The target was a nucleotidyltransferase domain protein from Planctomycetota.

Target sequence: MALLSSDDLDRVLSVVKVRLREALSPVAVYFFGSYVYGTPTNDSDLDLIVVVESSDLPPHERDARAYRALRGLGVPKDVMVYTRAEFEERAALPVSFERTVKTRGRLIYAA

Starting binder sequence: MLEAMLRFIERQLRRFQRELRRNPRLTRAAYLTLAREARYLKMMIKAFRLFLREERRRRRRRRRRR

Folding the sequences together gives this model.
Amino acid sequence: MALLSSDDLDRVLSVVKVRLREALSPVAVYFFGSYVYGTPTNDSDLDLIVVVESSDLPPHERDARAYRALRGLGVPKDVMVYTRAEFEERAALPVSFERTVKTRGRLIYAA
Amino acid sequence: MLEAMLRFIERQLRRFQRELRRNPRLTRAAYLTLAREARYLKMMIKAFRLFLREERRRRRRRRRRR
Repeated sequence: MALLSSDDLDRVLSVVKVRLREALSPVAVYFFGSYVYGTPTNDSDLDLIVVVESSDLPPHERDARAYRALRGLGVPKDVMVYTRAEFEERAALPVSFERTVKTRGRLIYAA
Repeated sequence: MLEAMLRFIERQLRRFQRELRRNPRLTRAAYLTLAREARYLKMMIKAFRLFLREERRRRRRRRRRR
């Protein structure tokens, strides 16, 4: 897959926001990784963290729902779905992946 | 400290990936759980590599200002 231009990335992220909102009703979506603050390559994924208010699903089932919603975009993607409590508990730690996403990632949707 | 932690996480990711590919005794539920843990480690590795690169750039800029 070719590296996304800035305009193409914005168009893809607009579609991502709509599809994730409709499928999961998230409270927040973060876009993270090399497209945000690294040097993206042709193999770079769209790295997405989706935060929902609550969920009765096992974590891998939440992720599967997000992946199904994003089918057909033509870009590699990596998605994890957290509940608000899970994400905020970890983001409050002094050092964590979730804190890095919250502080250095790009908040592309907030409810 | 962070570099050593990153290498440890990278080794754990490779171990989980081998288990996913080669362990015939995994139930479907265990497989899916382990697969998600591997994806989490992969995302963490990406984040910490980018963080280390940024920290090295900040240190170089501070040294040049001195």

All structures and binding effects described here were predicted by computation, and none was measured in a laboratory.

The first variant combined the binder edits A29D and A47M and came out ahead in the prediction. Both lay in the binder's second helix, where position 29 made no lasting target contact before or after. A47 had rested against target F32 and F97; methionine kept F97 and exchanged F32 for Y37 and T100, which binder F51 now also reached. Fuller coverage of this largely nonpolar patch may have helped, though the edits were not separated. This variant became the reference, the design on which further edits were made.

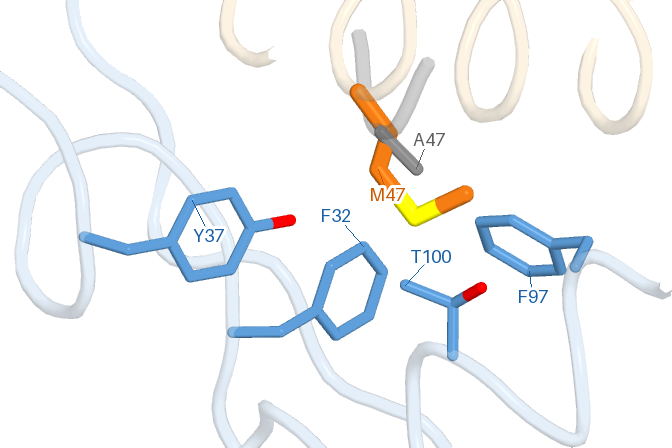
A47M with target F32, Y37, F97 and T100, showing the old side chain in gray, the new one in orange and target residues in blue. Here and below, any dashes link polar atoms that lie close in one sampled model; a bond that most other predictions lack is treated as absent in the text.

R36F with F51Y was computed to be strongly unfavorable. Binder R36 had lain against target P59, H60 and M80, forming a salt bridge with D63 and a hydrogen bond to the V81 backbone, while binder F51 had met target Y37, T100 and R104. The variant could not be placed reliably. Phenylalanine can make neither of those polar bonds, a plausible cause, although F51Y may have contributed.

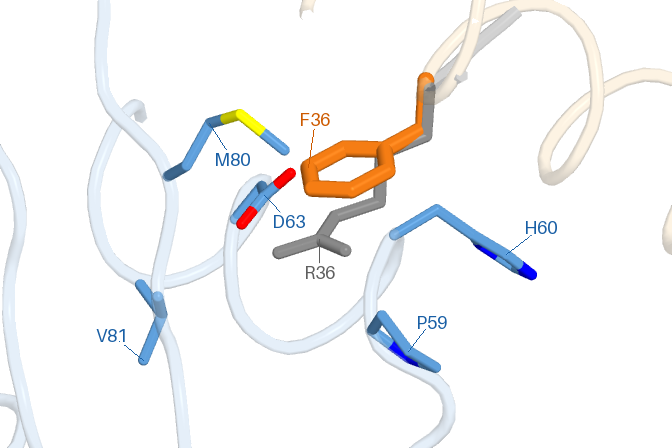
R36F, with the variant laid onto the reference pose, beside target P59, H60, D63, M80 and V81.

L32W, R39K and M47V together were expected to leave affinity about unchanged, and the reference stood. Tryptophan met target H60 as leucine had. Lysine preserved arginine's bonds to target D63 and the V79 backbone, giving up D78 and Y67 but reaching M80. Valine retained target F97 and T100 without Y37. Conserving each site's charge or nonpolar character apparently sufficed.

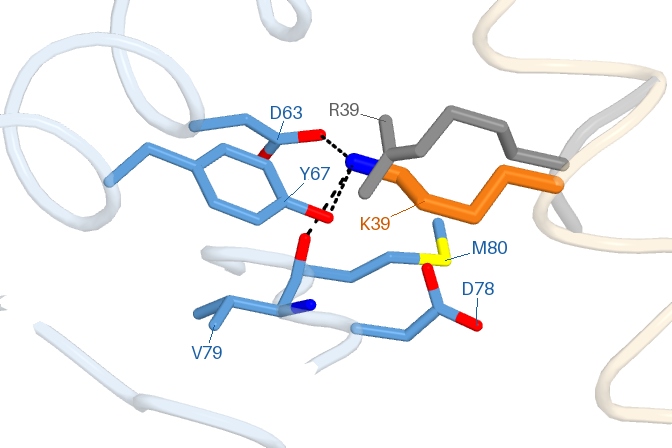
R39K with target D63, Y67, D78, V79 and M80.

R39W alone came out far behind in the prediction. Arginine had formed salt bridges with target D63 and D78 and hydrogen bonds with Y67 and the V79 backbone. With tryptophan, no dependable binding arrangement emerged, suggesting that a broad, rigid ring did not fit this site.

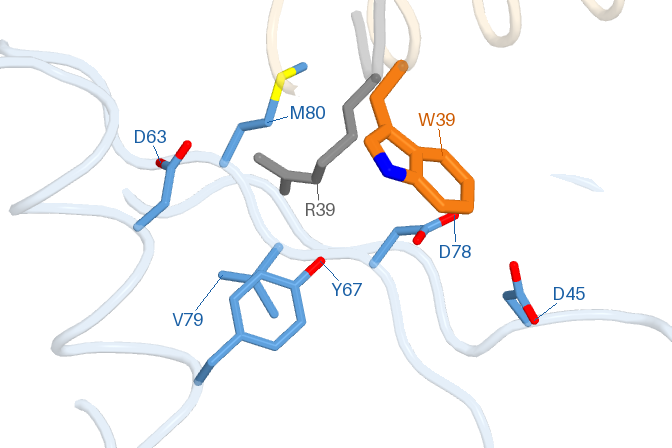
R39W among target D45, D63, Y67, D78, V79 and M80.

The pair Y40F and M43G was expected to reduce affinity greatly. Binder Y40 had lain against target M80 and F97 and hydrogen-bonded to E98, while binder M43 had covered target F32, D78, M80 and F97. Glycine only grazed M80 and F97, and the binder shifted: F40 moved to target Y82 and R90, and binder L32 and R36 left target H60. Removing both a hydroxyl and a space-filling side chain probably deprived the helix of features that located it.

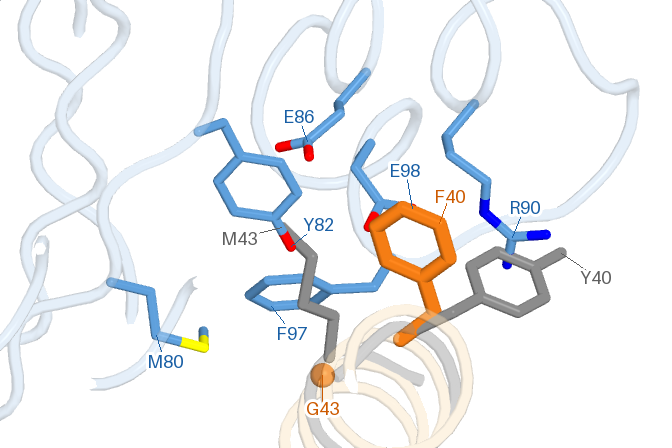
Y40F and M43G, with the old binder laid onto the new pose, near target M80, Y82, E86, R90, F97 and E98.

R39V with E54D was computed to be unfavorable. Valine replaced arginine's polar network with packing against target D78 and M80, and binder M43 gained target I49. The shorter aspartate at 54 scarcely reached target R104, with which glutamate had formed a salt bridge. The combined polar losses may have outweighed the new packing, but neither edit could be blamed alone.

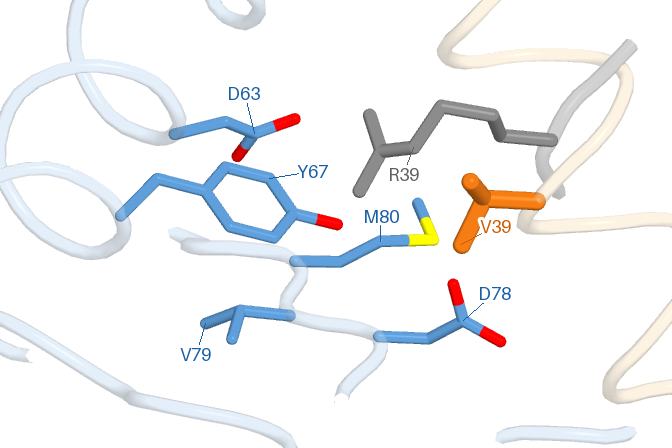
R39V beside target D63, Y67, D78, V79 and M80.

A variant carrying M43K and M44D fell far behind in the prediction. Both methionines had contacted target F97, with binder M43 also lying against target F32, D78 and M80. The modelled complex became unreliable, probably because charged groups are costly to strip of water and bury against a mostly hydrophobic surface.

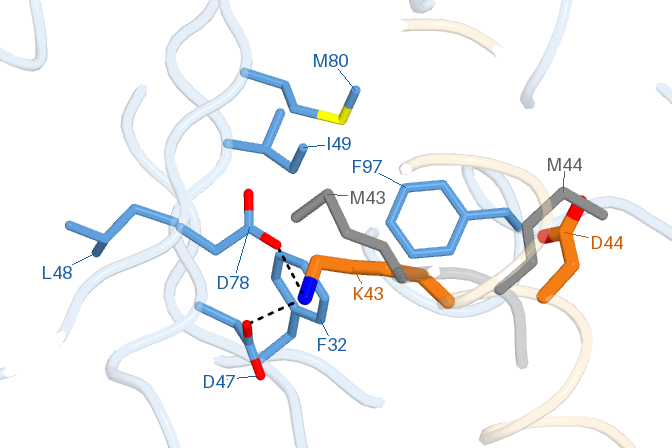
M43K and M44D with target F32, D47, L48, I49, D78, M80 and F97.

E10Q, R39V and R57E together were expected to enhance affinity, and all were carried into the new reference. Valine again traded arginine's polar bonds for packing against target D78 and M80, and binder M43 again reached target I49. This time binder R28 and K42 gained salt bridges to target E61 and D78, respectively, while binder K46 lost its bridge to D78, and binder L50 and F51 lost target S34 and Y37. Positions 10, in the first helix, and 57, in the second, had no steady target contact, so any effect of theirs was presumably indirect. Arginine at 39 was evidently replaceable in this setting.

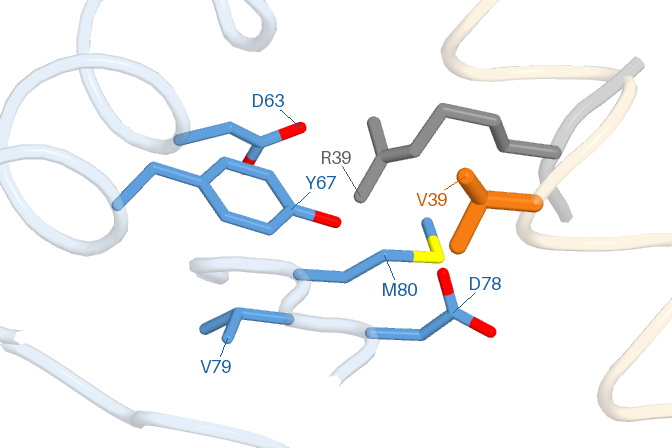
The R39V edit with target D63, Y67, D78, V79 and M80 drawn around it.

The combination of D29K, R36N and L50F was computed to be highly unfavorable. In the reference, binder D29 touched target H60, binder L50 met target Y37, and binder R36 still bonded to target D63 and V81. No trustworthy placement was found for the variant. Short, neutral asparagine was unlikely to reproduce arginine's bonds, though the other edits may have shared responsibility.

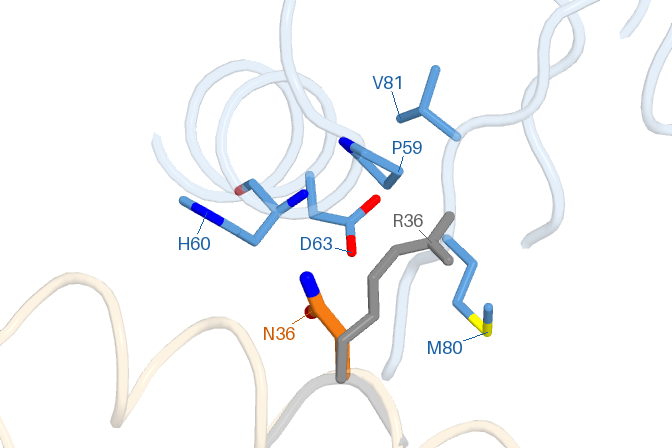
R36N, with the variant laid onto the reference pose, near target P59, H60, D63, M80 and V81.

T33I alone came out ahead in the prediction and became the reference. Threonine had only brushed target H60, whereas isoleucine settled against it. Both side chains are β-branched, but isoleucine offers more hydrocarbon to a histidine ring. That gain apparently outweighed the loss of a salt bridge between binder K46 and target D45.

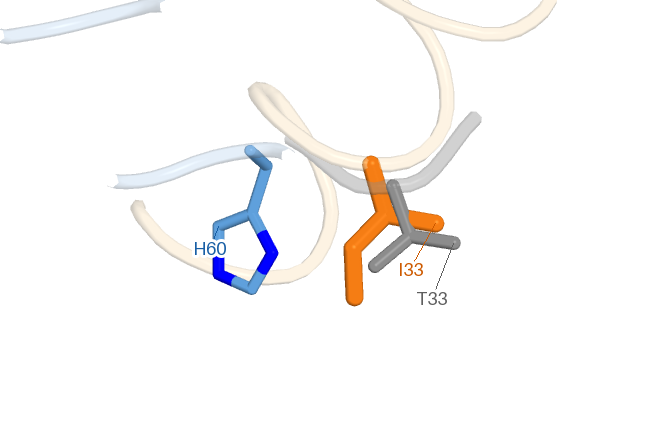
T33I beside target H60.

A35K with R63G was computed to be roughly neutral and was not retained. Lysine reached target Y67, where alanine had made no steady contact, and binder R53 gained a hydrogen bond to the target Y37 backbone. Binder position 63 stayed out of the interface. The added contacts brought no clear predicted benefit.

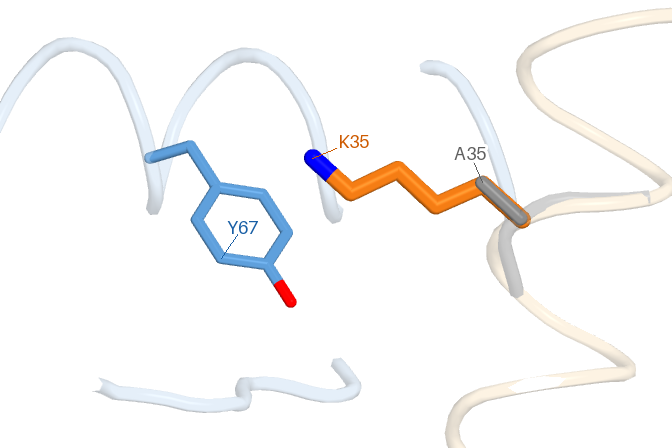
A35K beside target Y67.

M47Y was expected to reduce affinity. Tyrosine met target F97 and T100 just as methionine had, and binder R53 gained the backbone bond to target Y37. However, binder M43 lost target F32, and binder D29 lost a hydrogen bond to target H60. The rigid ring may have disturbed the seating of the helix where flexible methionine could adapt.

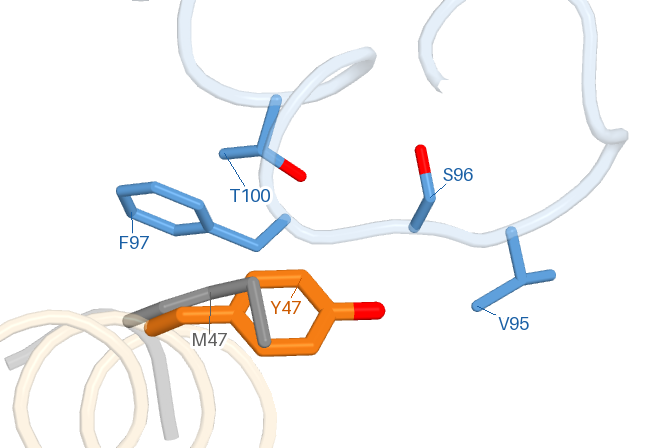
M47Y with target V95, S96, F97 and T100.

Made together, D29Q and I33S came out behind in the prediction. Aspartate had hydrogen-bonded to target H60 and isoleucine had leaned on it; glutamine hardly reached it, and serine made no lasting contact. Binder R28 also lost its salt bridge to target E61. Removing aspartate's like charge near E61 seemingly did not compensate for the looser fit around H60.

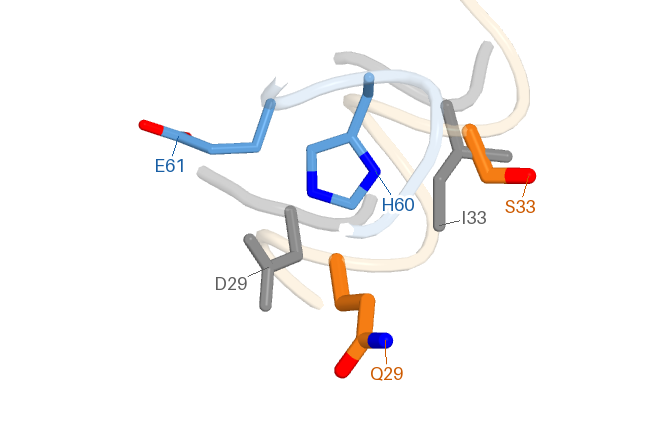
D29Q and I33S with target H60 and E61.

M44L with I45V came out about level in the prediction, leaving the reference in place. Leucine took over methionine's contact with target F97, and binder position 45 engaged the target in neither form. Another nonpolar side chain of similar size thus appeared acceptable at 44.

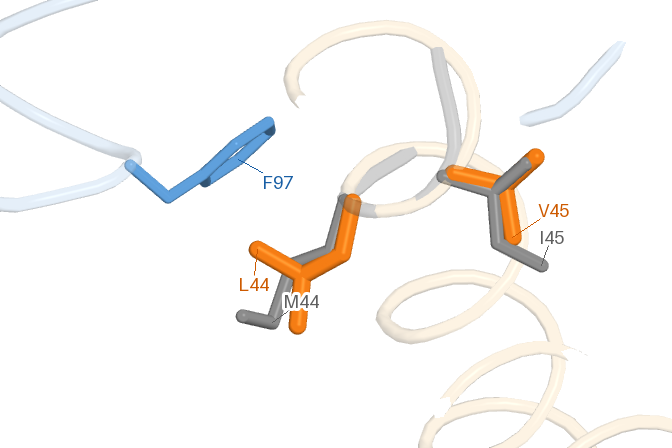
M44L and I45V with target F97.

R25N, Y31R and E54D were together expected to make little difference to affinity and were not kept. Binder positions 25, in the loop, and 31, in the second helix, remained outside the interface. Aspartate at 54 this time preserved the salt bridge to target R104, which binder L50 also reached. The shorter acid could therefore serve here, although it had fallen short earlier.

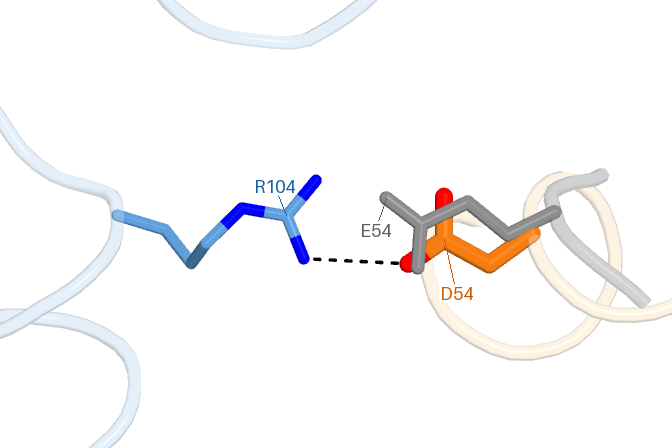
E54D beside target R104.

V39S, K42Y and M43Y were jointly computed to be strongly unfavorable. Binder V39 had rested on target D78 and M80, binder K42 had paired with target D45 and D78, and binder M43 had nestled among target F32, I49, D78, M80 and F97. The variant had no convincing bound position. Lost packing, lost charge and crowding at 43 were all plausible causes.

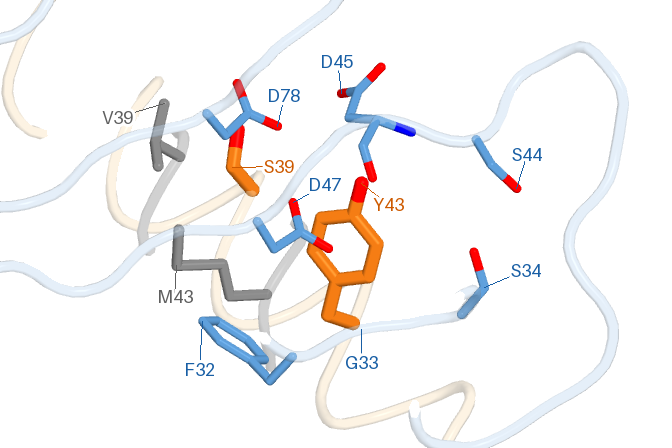
M43Y and V39S with target F32, G33, S34, S44, D45, D47 and D78.

A variant with D29Q, K42N and L50M came out behind in the prediction. Glutamine touched target H60 without aspartate's hydrogen bond, and asparagine replaced lysine's salt bridges to target D45 and D78 with a hydrogen bond to D78. Methionine kept target Y37 and added R104, while binder F51 lost target T100. The diminished polar interactions may have cost more than the new packing returned.

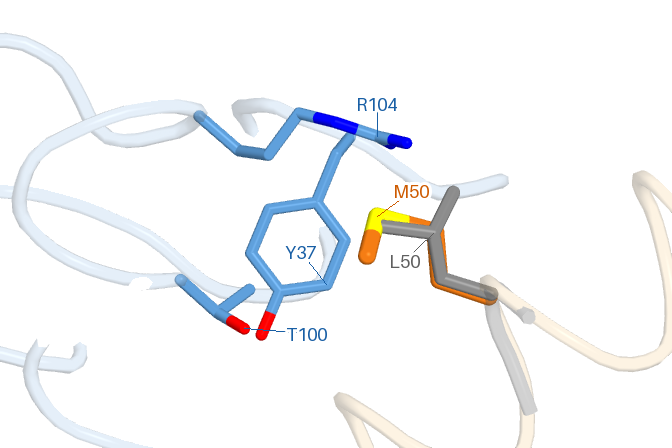
L50M with target Y37, T100 and R104.

D29T, I33T and R36K together were expected to reduce affinity. T29 only skimmed target H60, and T33 hydrogen-bonded to it in place of isoleucine's packing, reversing an edit that had been favorable alone. Lysine kept target P59 and the D63 salt bridge but lost M80 and the V81 backbone bond. This suggested that arginine offered more than charge, though its share was not isolated.

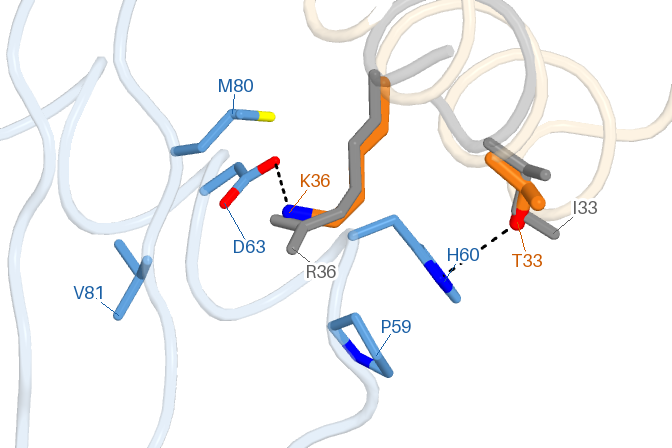
R36K and I33T with target P59, H60, D63, M80 and V81.

The best design was the reference established by T33I. It carried E10Q, A29D, T33I, R39V, A47M and R57E, had a confidently modelled interface, and came out far ahead of the start in the prediction.

Final binder sequence: MLEAMLRFIQRQLRRFQRELRRNPRLTRDAYLILAREAVYLKMMIKMFRLFLREERERRRRRRRRR

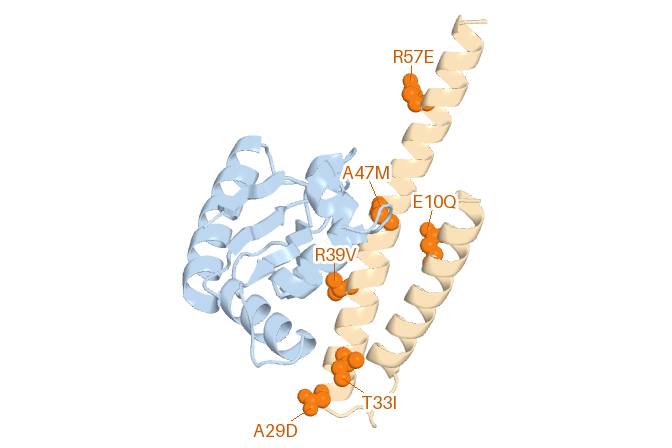
The whole final complex, with the target in pale blue, the binder in pale orange and side chains that differ from the start as orange spheres.

The predictions favored a binding helix with a hydrophobic center and well-placed charges around it. At the center, binder Y40 and M43 covered target M80 and F97, with the tyrosine bonding to E98. Methionine or leucine suited binder position 44, and methionine was preferred to tyrosine at 47. Toward one end, binder L32 and I33 supplied nonpolar surface to target H60, and binder D29 a hydrogen bond. Toward the other, binder L50 and F51 covered target Y37 and T100.

Among charges, the favored pattern placed binder R36 against target D63 and the V81 backbone, binder K42 and K46 at the target's acidic D45, D47 and D78, binder R28 at target E61, and an acid at binder position 54 opposite target R104. Binder position 39 accommodated arginine, lysine or valine, depending on the accompanying edits. The predictions argued directly against large rings at 39 and 47 and threonine at 33. With less certainty, because the edits came in groups, they also disfavored replacing R36 or Y40, removing the charge at 42, loosening the fit around target H60, putting charges at 43 and 44, and exchanging M43 for glycine or tyrosine.